Designing an antibody against a Methanobacterium protein

The target is a dinitrogenase iron-molybdenum cofactor biosynthesis domain-containing protein from Methanobacterium, possibly a single domain of it. The site spans strands, helices and loops, mixing hydrophobic side chains with many charged ones.

Target sequence: MGDDQIKNILFPTEDEMGLNSPICPHFGKTPYLTLLKVEDDIIMDLKVFETQGRHAGGHATAAEVVLINDGDVVICGNLGGKAVEILGNGGVQVFSGANGTVSQAFHQWKNEDLKPGSLEPCTEGHH

Starting antibody Fv: VH: EVQLVQSGAEVKKPGESLRISCKGSGYNIPFSRIEWVRQMPGKGLEWMGDIVFFIDSSTYSPSFQGHVTISADKSISTAYLQWSSLKASDTAMYYCARKGKKSDDALAYWGQGTLVTVSS VL: DIVMTQTPLSLPVTPGEPASISCKSSQSLSIGLVSNNDLTWYLQKPGQSPQLLIYWASRRASGVPDRFSGSGSGTDFTLKISRVEAEDVGVYYCQNSLNKTYTFGQGTKLEIK

Structure prediction before any mutation:
């Protein structure tokens, strides 16, 4: 009941150093996902999950880890079309073009400096 | 209206196998995680492990690794806790529990418990 | 492995008087610049399943009376009941869920004396 004021924001990361972890540039191959639970732009909790791609022998994919953890937002560098579709079907909003650490990417997102998904509005015709 | 409904009480002898169940409803079941918690008579709560339905992936507390099996049947939204050979020391109340999204790590929803009695 | 230590283990209280329960963790539950503490309080009334009282150290769950309050951070946490009522009898557990696991304190049995 009630308004969902908390956002679960996930970042693909190179290691388990929390706010200081570098963003992994490739979502599908990320070794870790870092989860921030955010209320009114304040970080309320932080978790780190180890991921291994499906080619690594049966651990959950990065997209599955996001969905299992009730992700609302993914903030990443690059993300493939299949991952966008899977996350979108799960109601997850994706922002791409992030770099630096989790802390820096979070600030980029708060300041609206990131683009939603992989998509610019497509102008029909000759562009 | 999240609900977790557990199977009924069990009276068993040492050496027998047993599987108890926890059926969930009222939430997005495929990506849900169900926790199992033991309470020995007169004792406190002990986390045993969990399972995520969609990927059929179980995690165990070190104290319970190798002693029980946690599994699920996602088609009927049911988690299981299973022993291949019960011991008298397995006599306990067993709960399933689930966290709420807003309280993410807090176990907001609990089954009614399954009392397992193992007597010689 | 985080150890959660509750004191006291037994707490007899006269109805209408306050009660206070301490929970200490072997590691800080605050990580980095995160200010929230992933600490939960439960009440298990006699013959019942545990029920959630407090999450994130200080937030009351839905339906929990305001005579219950939680406080603390880092390693030291406290649950307070401003005026104990007969229905508050049971065992109180603190719990953390840092890093994908759950660890409970030993429990504090609150009784009317």
């Amino acid at each position: 009941m009630g308004d969902d004021q908390i956002k679960n924001i996930l970042f693909p990361t190179e290691d388990e150093m929390g706010l200081n972890s570098p963003i992994c540039p490739h979502f599908g191959k990320t070794p870790y996902l870092t989860l921030l639970k955010v209320e009114d732009d304040i970080i309320m909790d932080l978790k780190v999950f180890e991921t291994q791609g499906r080619h690594a022998g049966g651990h959950a994919t990065a997209a599955e880890v996001v969905l299992i953890n009730d992700g609302d937002v993914v903030i990443c560098g690059n993300l493939g079309g299949k991952a966008v579709e899977i996350l979108g079907n799960g109601g997850v909003q994706v922002f791409s073009g992030a770099n630096g650490t989790v802390s820096q990417a979070f600030h980029q997102w708060k300041n609206e400096d990131l683009k939603p998904g992989s998509l610019e509005p497509c102008t029909e015709g000759h562009h | 209206e999240v609900q977790l409904v557990q199977s009924g009480a069990e009276v068993k002898k040492p050496g027998e196998s047993l599987r108890i169940s926890c059926k969930g409803s009222g939430y997005n079941i495929p990506f849900s995680r169900i926790e199992w918690v033991r309470q020995m008579p007169g004792k406190g709560l002990e986390w045993m492990g969990d399972i995520v339905f969609f990927i059929d992936s179980s995690t165990y507390s070190p104290s319970f690794q190798g002693h029980v099996t946690i599994s699920a049947d996602k088609s009927i939204s049911t988690a299981y806790l299973q022993w291949s050979s019960l011991k008298a020391s397995d006599t306990a109340m067993y709960y399933c529990a689930r966290k709420g999204k807003k309280s993410d790590d807090a176990l907001a929803y609990w089954g009614q418990g399954t009392l397992v009695t193992v007597s010689s | 492995d985080i150890v959660m230590t509750q004191t006291p283990l037994s707490l007899p209280v006269t109805p209408g008087e306050p009660a206070s329960i301490s929970c200490k963790s072997s590691q800080s539950l605050s990580i980095g610049l995160v200010s929230n503490n992933d600490l939960t309080w439960y009440l298990q009334k006699p013959g019942q399943s545990p029920q959630l009282l407090i999450y994130w150290a200080s937030r009351r769950a839905s339906g929990v009376p305001d005579r219950f309050s939680g406080s603390g951070s880092g390693t030291d946490f406290t649950l307070k009941i401003s005026r104990v009522e007969a229905e508050d009898v049971g065992v109180y557990y603190c719990q953390n869920s840092l890093n994908k696991t759950y660890t409970f304190g030993q429990g504090t049995k609150l009784e009317i004396k």

The prefixes H: and L: mark the binder's heavy and light chains, and target residues have no prefix. Numbering runs sequentially along each chain and follows no antibody scheme. All structures and outcomes here are computed, not measured. Each candidate is compared with the parent sequence, meaning the best design so far.

H:F31 rests against L67 and I68, while L:D38 pairs with K47 but lies near the like-charged D45. Does H:F31Y with L:D38R improve binding? No; predicted binding is about the same, and neither mutation is kept. The tyrosine also reaches E64. The arginine pairs with D45 but sits near K47, apparently exchanging one mix of attraction and repulsion for another.

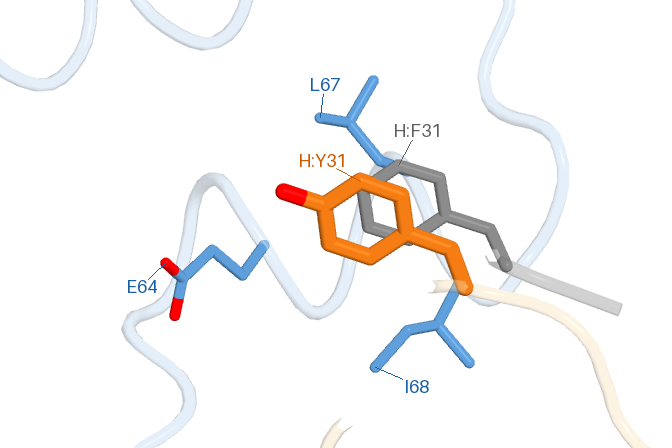
H:F31Y beside E64, L67 and I68, with the old side chain gray, the new one orange and target residues blue. These views use one predicted model apiece and draw its polar contacts as dashes; some don't hold up in repeat predictions, and the text doesn't count them.

H:I55 contacts A60, L:S35 grazes I42 and I43, and L:K100 lies against F49. Is binding impaired by H:I55T, L:S35P and L:K100W? Not at all; predicted binding is enhanced, and all three are kept. The threonine hydrogen-bonds to the G57 backbone, the proline skims I43 and M44, and the tryptophan covers K47, F49 and H55. Elsewhere, L:D38 loses its contacts with D45 and K47. The broad ring and new hydrogen bond may both help, but their contributions cannot be separated.

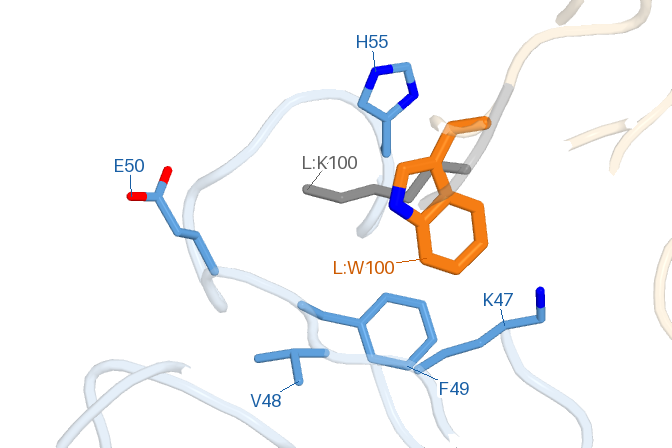
L:K100W with target residues K47, V48, F49 and H55.

H:R33 and L:N36 hydrogen-bond to the backbones of H55 and M44, respectively, and H:T59 brushes R54 and H55. Do H:R33Y, H:T59D and L:N36D make a weaker binder? Yes, a far weaker one in the prediction, so the parent sequence stands. The candidate cannot be placed reliably on the target, leaving no contacts to explain the drop.

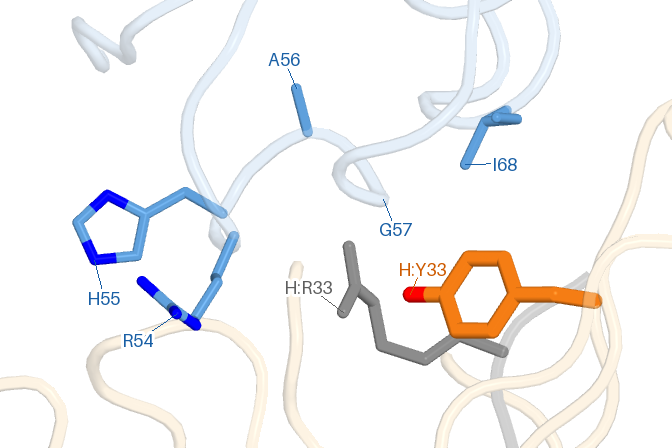
H:R33Y with target residues R54, H55, G57 and I68.

Does H:R33Y alone, replacing the arginine bonded to the H55 backbone, retain less affinity than the parent sequence? Yes, it is predicted to retain less, and it is dropped. The tyrosine keeps a backbone bond, adds another hydrogen bond to H55 and lies against H55 and I68. These contacts do not explain the loss, though arginine's charge may suit this acidic target.

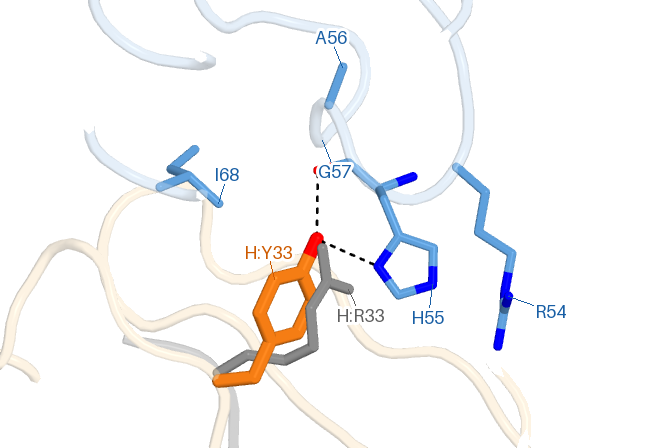
The single mutation H:R33Y near H55, G57 and I68.

L:D38 now has no stable contact with the target. Is L:D38R alone an improvement? Yes, a predicted improvement, and it joins the parent sequence. The arginine forms a salt bridge with D45, hydrogen-bonds to the L46 backbone and lies along K47 despite their like charges. Unlike in the first candidate, it sacrifices no salt bridge to K47, which may explain the different outcome.

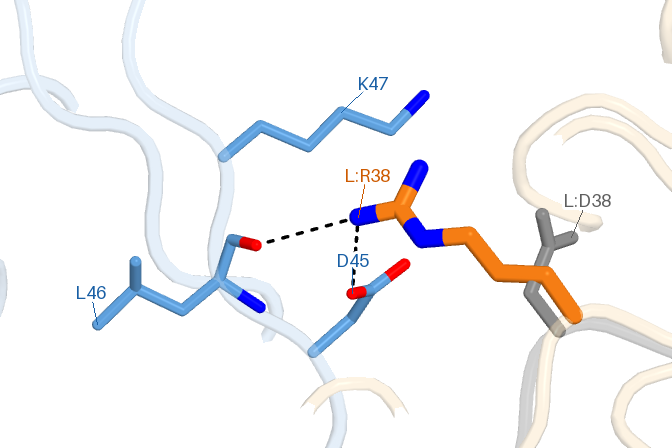
L:D38R with target residues D45, L46 and K47.

H:F31 spans E64, L67 and I68 on a target helix, and L:I31 touches D45. Is binding impaired by H:F31I with L:I31Y? Yes, modelled binding is impaired, and both are discarded. The isoleucine reaches only L67, the tyrosine meets L46 instead of D45, and L:V34 loses M44. Reduced coverage of the helix is a plausible cause, although either mutation could be responsible.

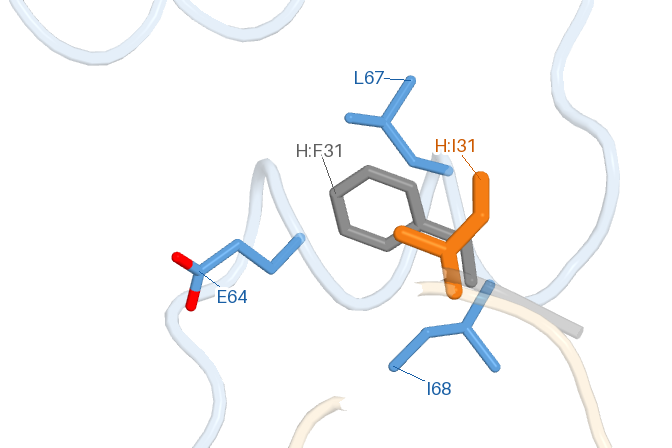
H:F31I with target residues E64, L67 and I68.

H:D56, in CDR-H2, makes no lasting contact with the target. Does H:D56S make a weaker binder? Not weaker; it is predicted to be stronger, in fact, and is carried forward. The serine makes no lasting contact either, and H:K99 loses a salt bridge to D70, so contacts do not account for the gain. Shedding negative charge against an acidic target may help.

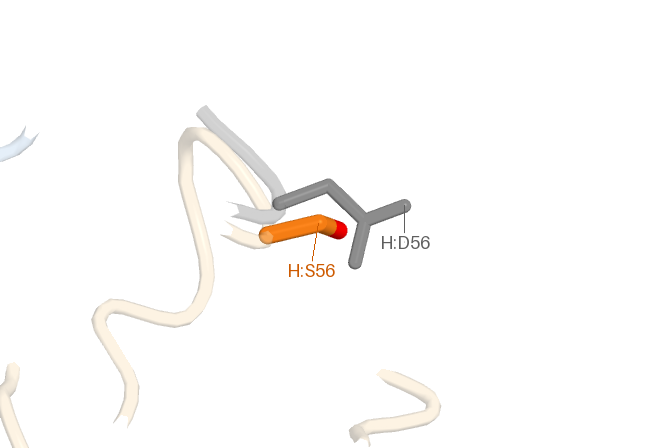
H:D56S, with no target residue close enough to be drawn.

H:S57 lightly touches R54, G57 and G58, while the framework residue L:Y55 hydrogen-bonds to D3. Does the candidate with H:S57D and L:Y55L retain less affinity? Yes, its computed affinity is lower, and it is set aside. The aspartate bonds to the G58 and H59 backbones, but the leucine loses D3. That loss, the added negative charge, or both may outweigh the new bonds.

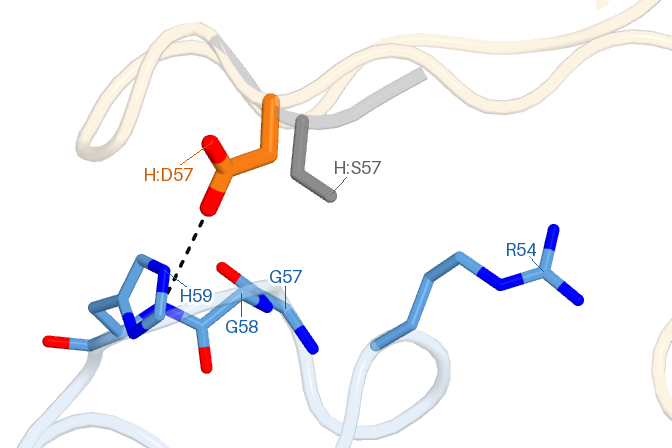
H:S57D with target residues R54, G57, G58 and H59.

H:F54 rests on E64, and H:D104 pairs with K47 while pressing against the negative D45. Does H:F54L with H:D104G improve binding? Yes, predicted binding improves, and both enter the parent sequence. The leucine still meets E64, and the glycine only grazes K37. Relief of repulsion from D45 is a possible reason, although H:D105 now lies near D45 and neither mutation is tested alone.

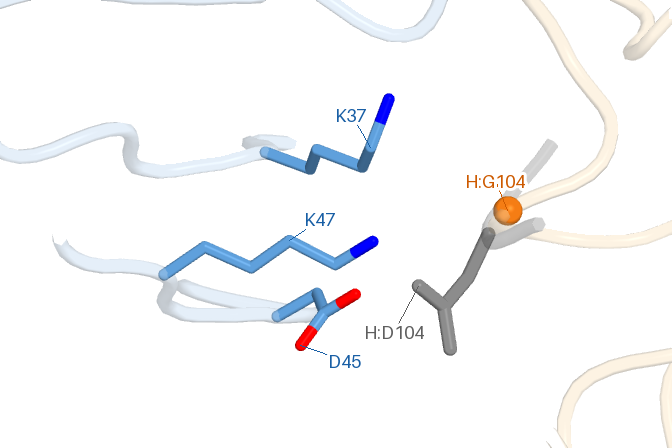
H:D104G with target residues K37, D45 and K47.

H:F31 still covers E64, L67 and I68. Is binding impaired by H:F31Y alone? No, it is predicted to be preserved, and the parent sequence keeps its phenylalanine. Tyrosine covers the same residues, suggesting that the ring does the work and the hydroxyl adds little.

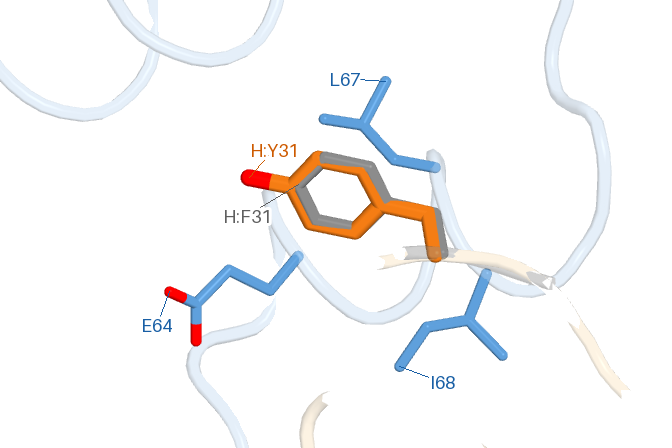
The single mutation H:F31Y beside E64, L67 and I68.

H:T55 hydrogen-bonds to the G57 backbone, while H:K101 touches D70 and forms a salt bridge with D72. Do H:T55D and H:K101H make a weaker binder? Yes, predicted binding is far weaker, and neither is kept. The aspartate bonds to the H59 backbone instead, and the mostly neutral histidine offers D72 a hydrogen bond in place of the salt bridge. Both make the binder more negative, which probably hurts even though H:R98 gains a salt bridge to D70.

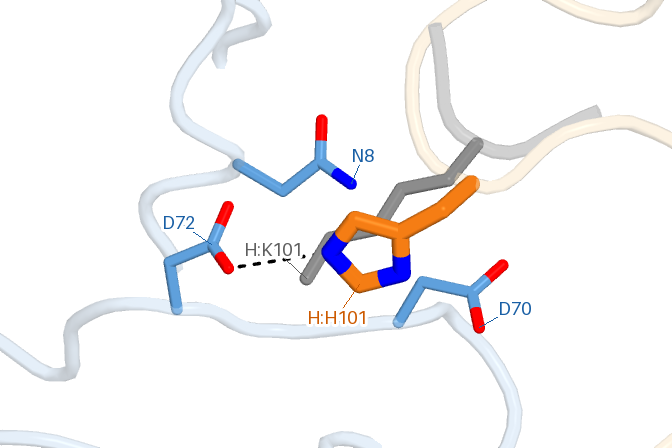
H:K101H with target residues N8, D70 and D72.

With H:F31 on the helix and H:T55 bonded to G57 in the parent sequence, does a candidate carrying H:F31Y and H:T55D retain less affinity? Yes, it is expected to retain less, and it is dropped. The tyrosine keeps the helix contacts, while the aspartate again trades G57 for H59. Since H:F31Y alone is neutral, H:T55D is the likely cause. The larger drop in the previous candidate then suggests a separate cost for H:K101H.

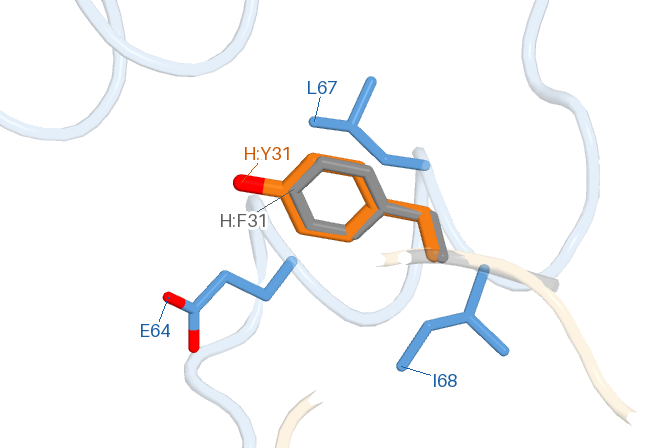
H:F31Y with target residues E64, L67 and I68.

H:F31 covers E64, L67 and I68, H:V52 contacts G57 and I68, and H:R98 just reaches D70. Are H:F31I, H:V52P and H:R98L together an improvement? No, they give a large predicted regression and are discarded. The isoleucine holds only L67, the proline only I68, and the leucine has no consistent partner. Thinner packing, proline's backbone constraint and the lost positive charge could each contribute.

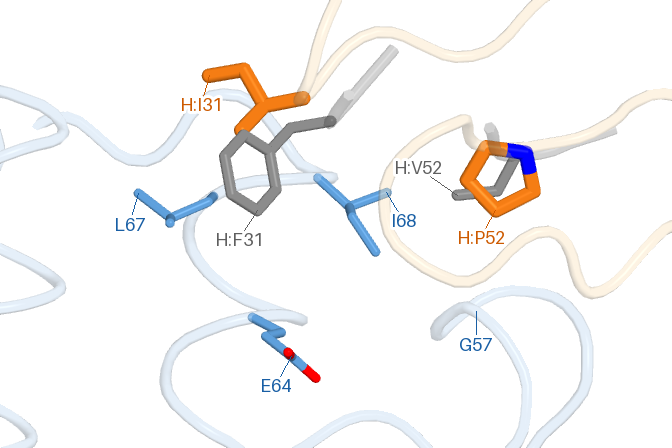
H:F31I and H:V52P with target residues G57, E64, L67 and I68.

H:R33 still bonds to the H55 backbone. Is binding impaired by H:R33Y in the present parent sequence? Yes, predicted binding is impaired, and the arginine stays. The tyrosine bonds to the H55 and G57 backbones and touches I68. Added contacts again fail to help, which is consistent with a role for the positive charge.

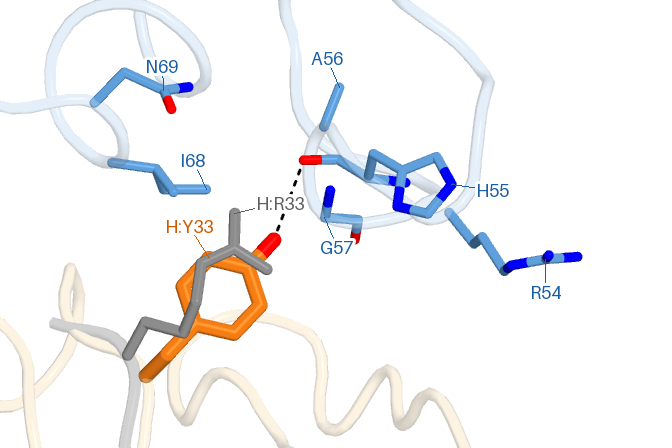
H:R33Y with target residues H55, G57, I68 and N69.

L:W100, in CDR-L3, spreads across K47, V48, F49 and H55. Does L:W100P make a weaker binder? Yes, it is modelled as weaker, and the tryptophan stays. Proline touches only H55, and L:R38 no longer lies against K47. The small ring probably cannot bridge strand and helix as tryptophan does.

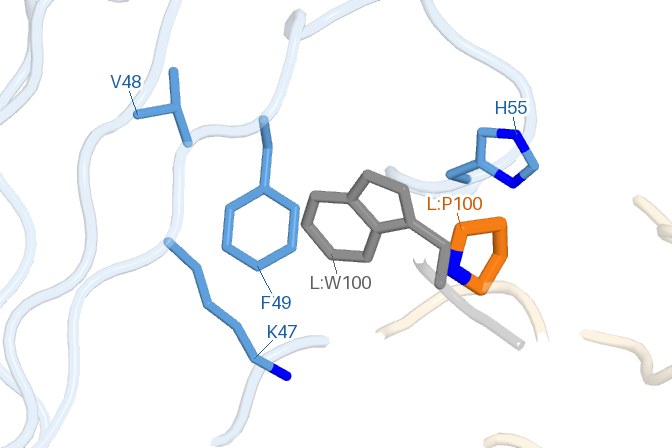
L:W100P with target residues K47, V48, F49 and H55.

The best design overall carries H:F54L, H:I55T, H:D56S, H:D104G, L:S35P, L:D38R and L:K100W. It is predicted to bind far better than the starting antibody, with a confidently modelled interface.

Final sequence: VH: EVQLVQSGAEVKKPGESLRISCKGSGYNIPFSRIEWVRQMPGKGLEWMGDIVFLTSSSTYSPSFQGHVTISADKSISTAYLQWSSLKASDTAMYYCARKGKKSGDALAYWGQGTLVTVSS VL: DIVMTQTPLSLPVTPGEPASISCKSSQSLSIGLVPNNRLTWYLQKPGQSPQLLIYWASRRASGVPDRFSGSGSGTDFTLKISRVEAEDVGVYYCQNSLNWTYTFGQGTKLEIK

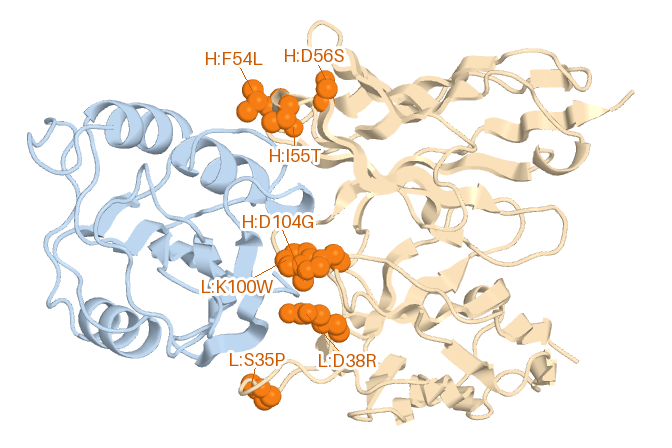
The whole final complex, with the target pale blue, the binder pale orange and side chains that differ from the start as orange spheres.

The predictions favor aromatic side chains in two places: phenylalanine or tyrosine at H:31, over E64, L67 and I68, and tryptophan at L:100, over K47 to F49 and H55. They also favor arginine at L:38 facing D45, lysine at H:101 facing D72, arginine at H:33 by the H55 backbone, and threonine at H:55 by G57. L:V34, L:N36, L:Y55, L:W56 and L:R59 add further modelled contacts, though none is tested alone.

Removing the aspartates at H:56 and H:104 accompanies predicted gains, whereas every candidate that adds an aspartate fares worse, always alongside other mutations. The predictions therefore argue against extra negative charge, smaller side chains at the two aromatic positions, and tyrosine at H:33, even where a mutation brings new hydrogen bonds.